User: What surface does this minibinder cover on its target, a bacterial TIR domain-containing protein?

Target: MLRLSADDFEQSDVAPDDIGYDAFICHASEDKKSIVRPLAAALDELRFRVWYDEFELKVGDSLRQSIDKGLVNSRYGIVILSKAFFAKDWPQYELNGLTAREIDGEKVILPVWHGVTKADILEYSPPLADKVAVVTKGMKITEVAKALSAALDD

Starting binder: SSSSLSSSERRRARIRRQVRVNRIMLSLAEEMIRITEGRIAAGDEPAEAREQLELNLEMYRRQRAKYRASIAALLQ

A model of the two together, with the target as the first chain:
Amino acid sequence: MLRLSADDFEQSDVAPDDIGYDAFICHASEDKKSIVRPLAAALDELRFRVWYDEFELKVGDSLRQSIDKGLVNSRYGIVILSKAFFAKDWPQYELNGLTAREIDGEKVILPVWHGVTKADILEYSPPLADKVAVVTKGMKITEVAKALSAALDD
Amino acid sequence: SSSSLSSSERRRARIRRQVRVNRIMLSLAEEMIRITEGRIAAGDEPAEAREQLELNLEMYRRQRAKYRASIAALLQ
Repeated sequence: MLRLSADDFEQSDVAPDDIGYDAFICHASEDKKSIVRPLAAALDELRFRVWYDEFELKVGDSLRQSIDKGLVNSRYGIVILSKAFFAKDWPQYELNGLTAREIDGEKVILPVWHGVTKADILEYSPPLADKVAVVTKGMKITEVAKALSAALDD
Repeated sequence: SSSSLSSSERRRARIRRQVRVNRIMLSLAEEMIRITEGRIAAGDEPAEAREQLELNLEMYRRQRAKYRASIAALLQ
């Protein structure tokens, strides 16, 4: 009997049979169509396995819990920093925590600046503003994906 | 087995992890420098967009220097 692929489970937003993603993409739902879906498709063409449906962020969510959930099954986390992301009103300790994984050395969080500048991010978290990120302004999505994949390719 | 490791062994393991993370960050900064320099060299951007590219390039160059220095310090 021919079984459908792991895509049969897209409905559930979890891919338990497909453990070991390269990255998850944590994002505000407002950014899903404009950058997350195209970015995920571009990363998939570069043979990077990503998941993102379970990582839509809403007001009241725990950013730390979402990141920890993604890191259980992923080597890396991609976080889309946008005006919509910051509109979720994260406590500063959660934003600052995005840089803590870099210090621990096992898992890496890579920010992507979408429609925001360093000055914008400094208003929320100086440590986050100093963390290296892909600044997407003027870049094709394929270039963003290539930059991320090159950094993560050992 | 981590409880059986000496303090020196734990410190060396932490250093190796820190070097690995800094190398990933350095690689991203270097890739972004390459992309940004290419766009500036192409010369097709409006003045305001070019000005932002120059600011981004300076930011990435500072980050490259920071990660290089961090790696050097970790390796002695």

Expert: It covers a patch of strand, loop and helix. The target's Val108, Leu110, Val132, Val134 and Met139 offer hydrophobic surface, with charged residues such as Glu102, Asp130 and Asp154 around them. The binder's first helix lies across this patch, while its second meets Trp113 and the loop from Asp130 to Val135. All structures and binding effects here are computed predictions, not measurements.

User: With the starting binder as the baseline, what happens with tyrosine in place of Arg20 and glutamate in place of Ile24?

Expert: The mutant ranks far worse, and no reliable pose emerges. In the baseline, Arg20 forms a salt bridge with the target's Asp154 and a hydrogen bond to Tyr76, while Ile24 rests on Val108. Losing that charge pair or putting an acid against valine could each be costly, but the two effects cannot be separated.

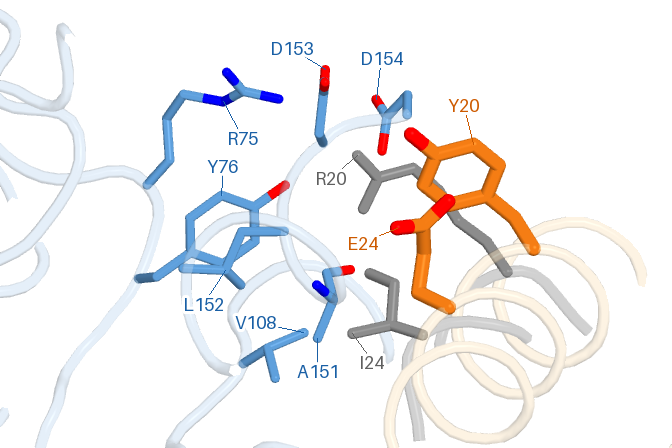
Tyrosine at 20 and glutamate at 24, overlaid on the baseline pose near the target's Tyr76, Val108 and Asp154, with old side chains gray, new ones orange and target residues blue. The close-ups each come from a single predicted structure, whose polar contacts are dashed; the description keeps to bonds found in a majority of the models.

User: What about leucine in place of Arg17?

Expert: The ranking hardly moves. Arg17, on the first helix, lies against the target's Gly105 and Glu106, whereas leucine only grazes that stretch. The arginine's contact appears to contribute little.

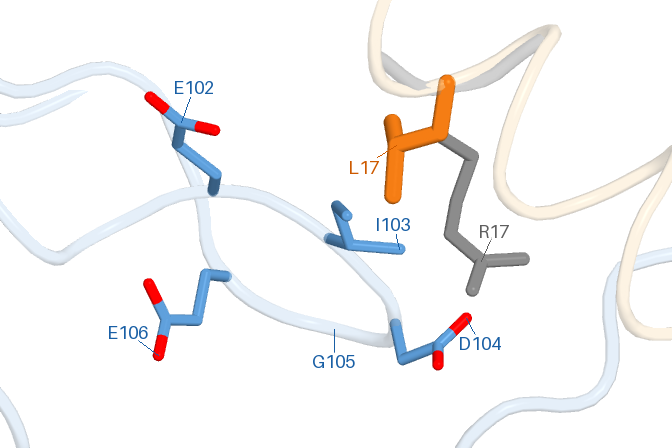
Leucine in place of Arg17 near the target's Gly105 and Glu106, with the old binder overlaid on the new pose.

User: And valine in place of Met25, with threonine in place of Arg39?

Expert: This pair ranks about the same. Met25 touches the target's Glu102, Val108, Leu110 and Val132, and the shorter valine keeps only Glu102 and Val132. Threonine gives up Arg39's hydrogen bonds to the target backbone at Lys137 and Gly138. The second helix also loses some contacts, and the contacts do not explain why all this costs so little.

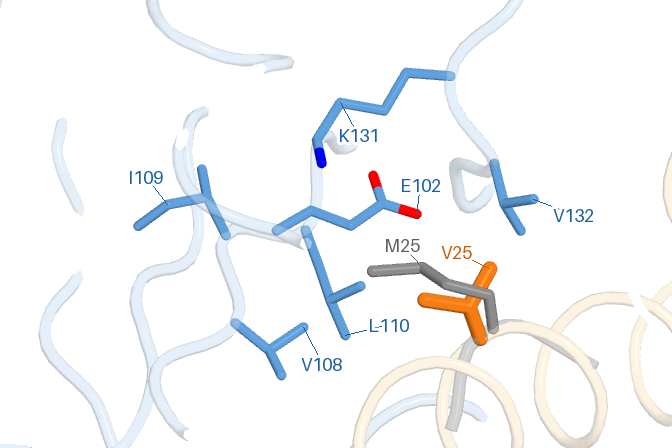
Valine in place of Met25, beside the target's Glu102, Val108, Leu110 and Val132.

User: How does glutamine in place of Ala29 fare?

Expert: It ranks worse. Ala29 only brushes the target's Val132, while glutamine hydrogen-bonds to the backbone of Val132 and Ala133. However, the binder's Met25 and Leu28 lose their packing on Val132, and Ile24 leaves Val108. The larger side chain may prop the helix away from the surface.

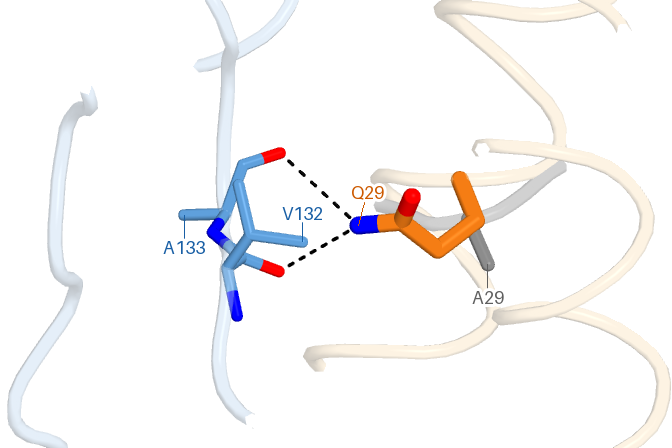
Glutamine in place of Ala29, beside the target's Val132 and Ala133.

User: What does histidine in place of Met25 do?

Expert: This mutant ranks better and becomes the baseline. Histidine gives up methionine's contacts with the target's Val108 and Leu110, but stays against Val132 and forms hydrogen bonds to Glu102 and Lys131. Its ring can both donate and accept hydrogen bonds, which probably suits this border between nonpolar and charged surface.

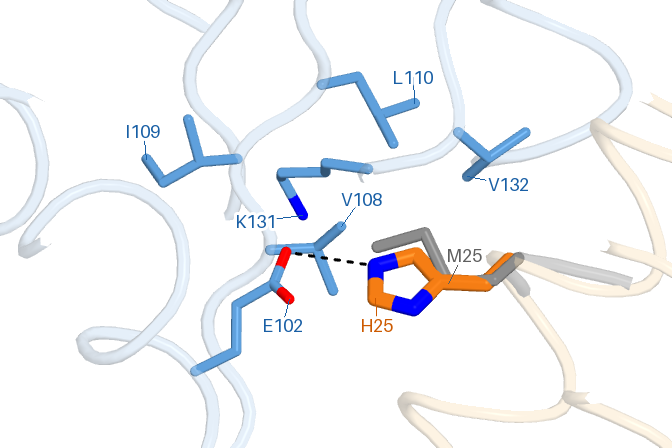
Histidine in place of Met25, among the target's Glu102, Lys131 and Val132.

User: What about glycine in place of Ser4?

Expert: The rank is essentially unchanged. Position 4 lies in a loop near the binder's N-terminus, where neither residue makes a lasting contact with the target. A few contacts shift elsewhere, with no evident net effect.

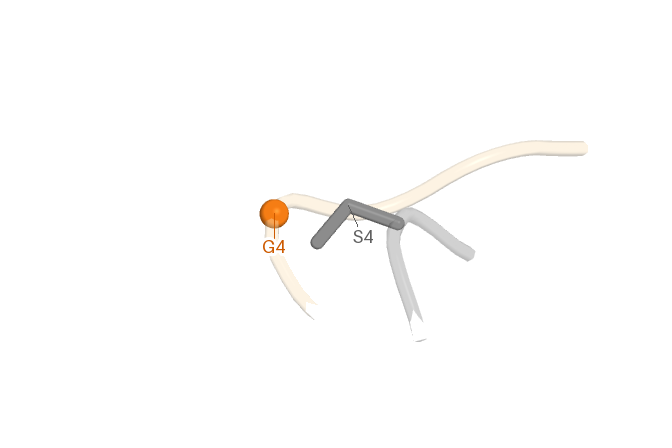
Glycine in place of Ser4, with no target residue close enough to be drawn.

User: And alanine in place of Val21, together with aspartate in place of Ile35?

Expert: Together they rank far worse, leaving no dependable pose. In the baseline, Val21 sits against the target's Glu102 and Val108, and Ile35 against Met139. Alanine offers less packing surface, and aspartate brings a charge to a hydrophobic contact, so either could be responsible.

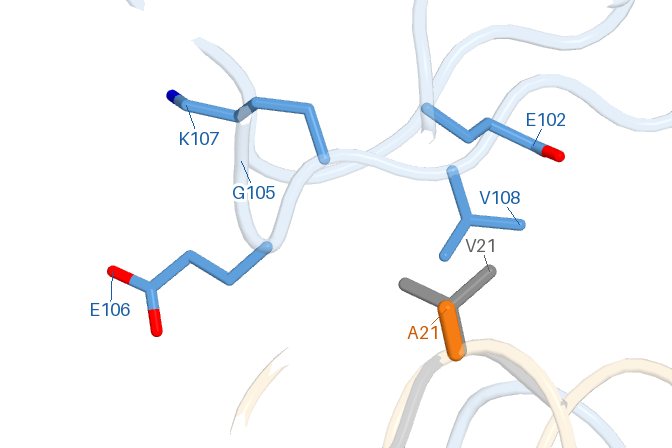
Alanine in place of Val21, overlaid on the baseline pose near the target's Glu102 and Val108.

User: How does serine in place of Ile24 compare?

Expert: It ranks level with the baseline. Isoleucine's packing on the target's Val108 disappears, but serine touches Ala151 and hydrogen-bonds to Tyr76, Asp154 and the Ala151 backbone. These polar contacts plausibly make up for the lost hydrophobic one. Ile24 stays in the baseline.

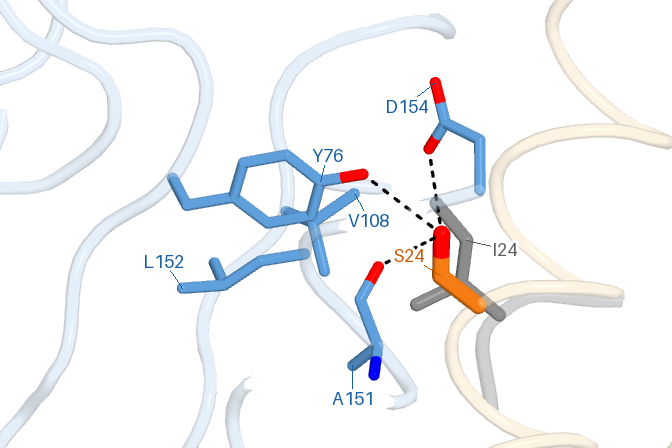
Serine in place of Ile24, near the target's Tyr76, Val108, Ala151 and Asp154.

User: What happens with phenylalanine in place of Met32?

Expert: The mutant ranks far worse. Met32 fits against the target's Val134 and Met139, whereas phenylalanine keeps Val134 but trades Met139 for Ala147. The binder's Leu28 also loses the target's Ala133, and Arg39 gains a salt bridge with Glu143. A rigid ring may fit poorly where a flexible chain can adapt, although the contacts do not fully explain so large a drop.

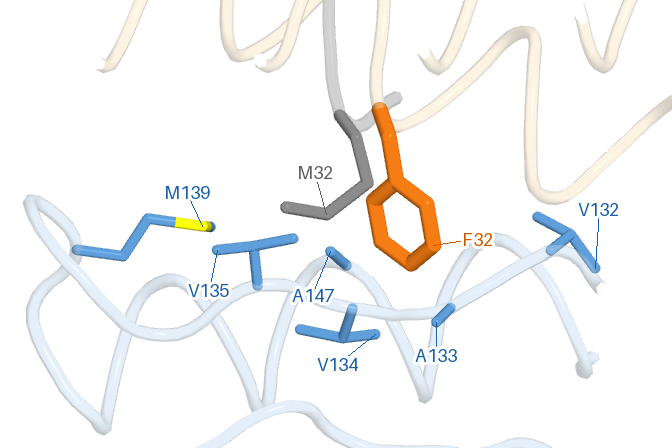
Phenylalanine in place of Met32, near the target's Val134, Met139 and Ala147.

User: What about tryptophan in place of Ile35 and phenylalanine in place of Gln63?

Expert: The pair ranks better, and both mutations join His25 in the baseline. Where Ile35 touches the target's Met139, tryptophan also covers Gly138 and Glu143 and hydrogen-bonds to Glu143. On the second helix, phenylalanine loses glutamine's hydrogen bond to the target's Asp130 backbone but lies across Asp130, Lys131 and Val132. The binder's Lys66 gains a salt bridge with Asp130, while Arg39 loses its hold on Lys137 and Gly138. Broader coverage may explain the gain, but neither mutation can be credited alone.

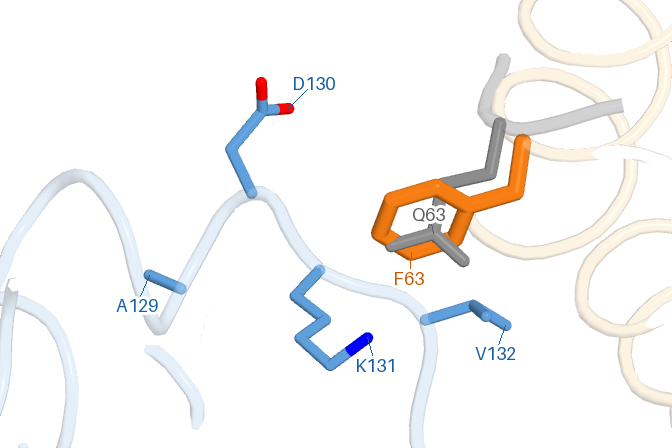
Phenylalanine in place of Gln63, beside the target's Asp130, Lys131 and Val132.

User: And valine in place of Ser27?

Expert: There is no real change in rank. Both side chains rest on the target's Ala150, so the extra hydrophobic bulk finds no new partner. The binder's Arg20 loses its salt bridge with Asp154, and Leu28 its contact with Val132, without an evident penalty.

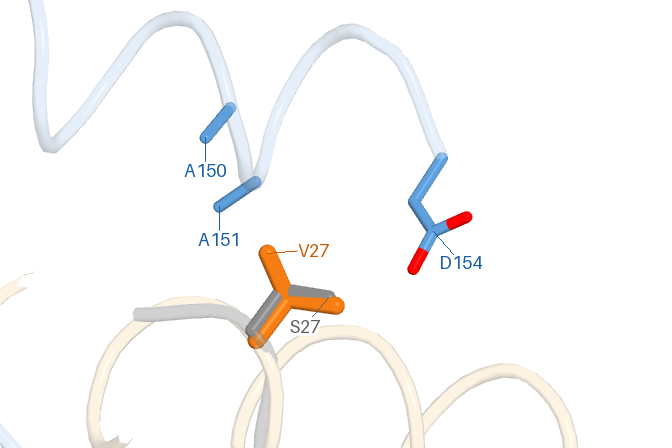
Valine in place of Ser27, near the target's Ala150 and Ala151.

User: What comes of leucine in place of both Phe63 and Tyr67?

Expert: This mutant ranks about even with the baseline. Leu63 keeps phenylalanine's contacts with the target's Asp130 and Val132 but misses Lys131. Leu67 hardly reaches Val132 and cannot make tyrosine's hydrogen bond to its backbone. The binder's Lys66 also lets go of Asp130. This part of the second helix seems tolerant, with no strict need for these rings.

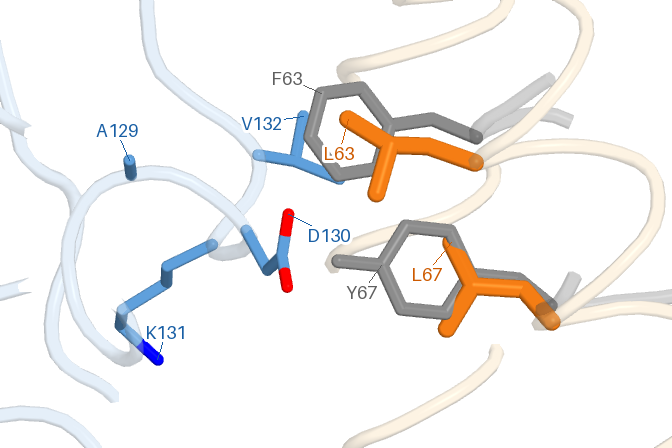
Leucines in place of Phe63 and Tyr67, near the target's Asp130, Lys131 and Val132.

User: How about leucine in place of Ile24, with tryptophan in place of Met32?

Expert: They rank far worse, with no trustworthy pose. In this baseline, Ile24 nestles among the target's Tyr76, Val108, Ala151 and Asp154, and Met32 meets Val134 and Met139. The earlier result with phenylalanine makes the bulky ring at 32 a suspect, but leucine's different branching could also matter.

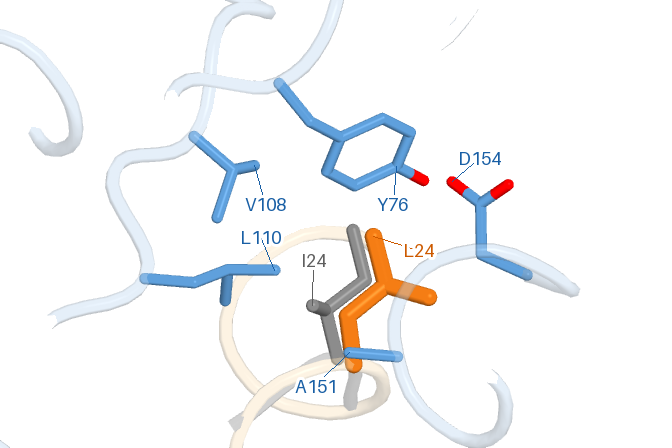
Leucine in place of Ile24, overlaid on the baseline pose near the target's Tyr76, Val108, Ala151 and Asp154.

User: What does lysine in place of Ala29 do?

Expert: It ranks far worse, and the binder adopts a different pose. While alanine lightly touches the target's Val132, lysine ends up against Ala87, in a salt bridge with Asp89. As with glutamine, the likely problem is too little room for a long side chain in the original pose.

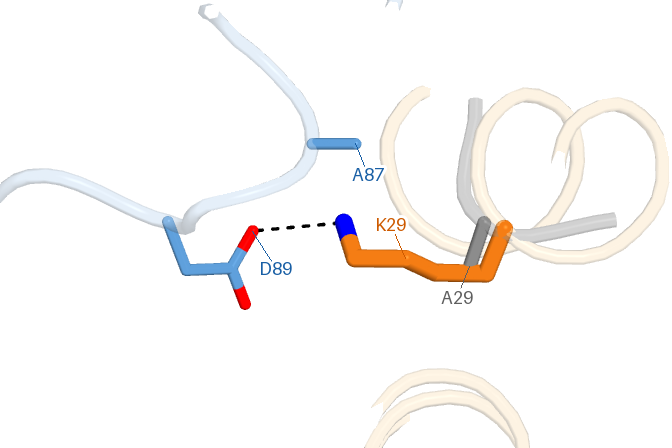
Lysine in place of Ala29 near the target's Ala87 and Asp89, with the old binder overlaid on the new pose.

User: And alanine in place of Ile24?

Expert: The mutant ranks far worse. Isoleucine's contacts with the target's Tyr76, Val108, Ala151 and Asp154 vanish, and in the altered pose alanine only skims Ile103 and Asp104. Small size alone seems an insufficient explanation, since serine holds its rank in an earlier baseline. Alanine may fall short because it offers neither isoleucine's packing nor serine's hydrogen bonds.

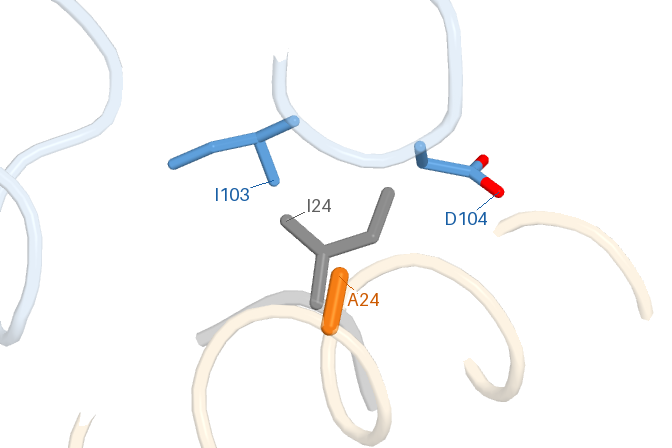
Alanine in place of Ile24 near the target's Ile103 and Asp104, with the old binder overlaid on the new pose.

User: What about glutamine in place of Ser27?

Expert: It ranks neither better nor worse. The contact moves from the target's Ala150 to Ala151, and the binder's Ile24 loses touch with Asp154. Taken with the valine result, this suggests that position 27 accepts varied side chains.

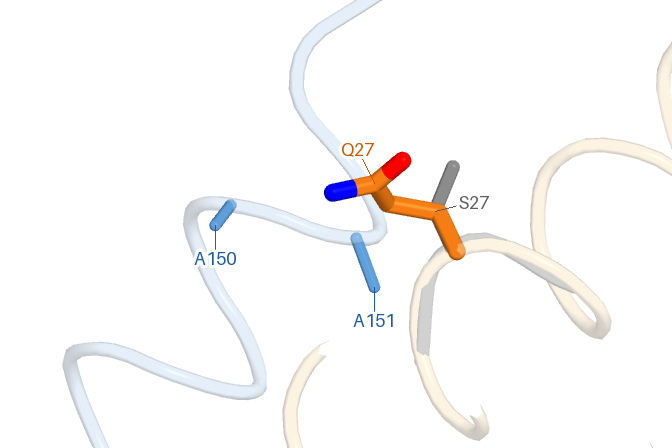
Glutamine in place of Ser27, beside the target's Ala150 and Ala151.

User: What happens with methionine in place of Leu28 and tyrosine in place of Ala29?

Expert: The combination ranks far worse, and the pose changes. Leu28 normally lies on the target's Val132, Ala133, Val134 and Ala147, with Ala29 just reaching Val132. In the mutant, methionine meets Gly97, Ala100 and Arg101, and tyrosine grazes Arg64. Crowding at 29 would fit the glutamine and lysine results, though the loss of leucine may contribute.

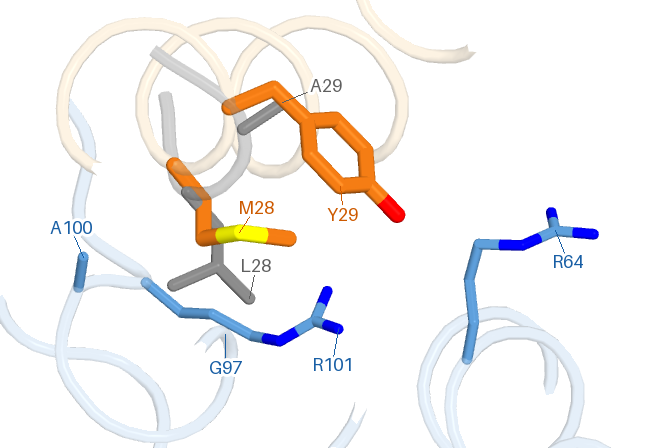
Methionine at 28 and tyrosine at 29 near the target's Arg64, Gly97, Ala100 and Arg101, with the old binder overlaid on the new pose.

User: Which design comes out best overall?

Expert: The one with histidine in place of Met25, tryptophan in place of Ile35 and phenylalanine in place of Gln63. It ranks better than the start, and its interface is predicted with confidence.

Final binder: SSSSLSSSERRRARIRRQVRVNRIHLSLAEEMIRWTEGRIAAGDEPAEAREQLELNLEMYRRFRAKYRASIAALLQ

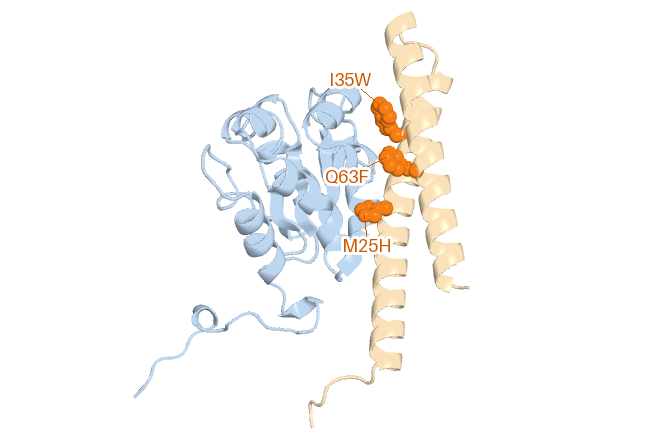
The final complex, with the target pale blue, the binder pale orange and the side chains that differ from the start as orange spheres.

User: So what does this target want from a binder?

Expert: The predictions favor a first helix that fits closely over the target's Val108, Val132, Val134 and Met139. On the binder, that means isoleucine at 24, or a serine able to hydrogen-bond instead, leucine at 28, a small alanine at 29 and a flexible methionine at 32. Histidine at 25 suits the target's Glu102 and Lys131. Arg20 and Val21 also make contacts, although neither they nor Leu28 are changed in isolation.

Tryptophan at 35 and phenylalanine at 63 are favored as a pair, covering the target's surface around Met139 and Asp130. The binder's Met59 and Tyr60 add contacts with the target's Trp113 and the loop around Val132, while positions 4, 17, 27, 39 and 67 look more forgiving.

The predictions argue against larger side chains at 29, aromatic rings at 32 and alanine at 24. Acids at 24 or 35 are also suspect, though each appears only alongside another mutation.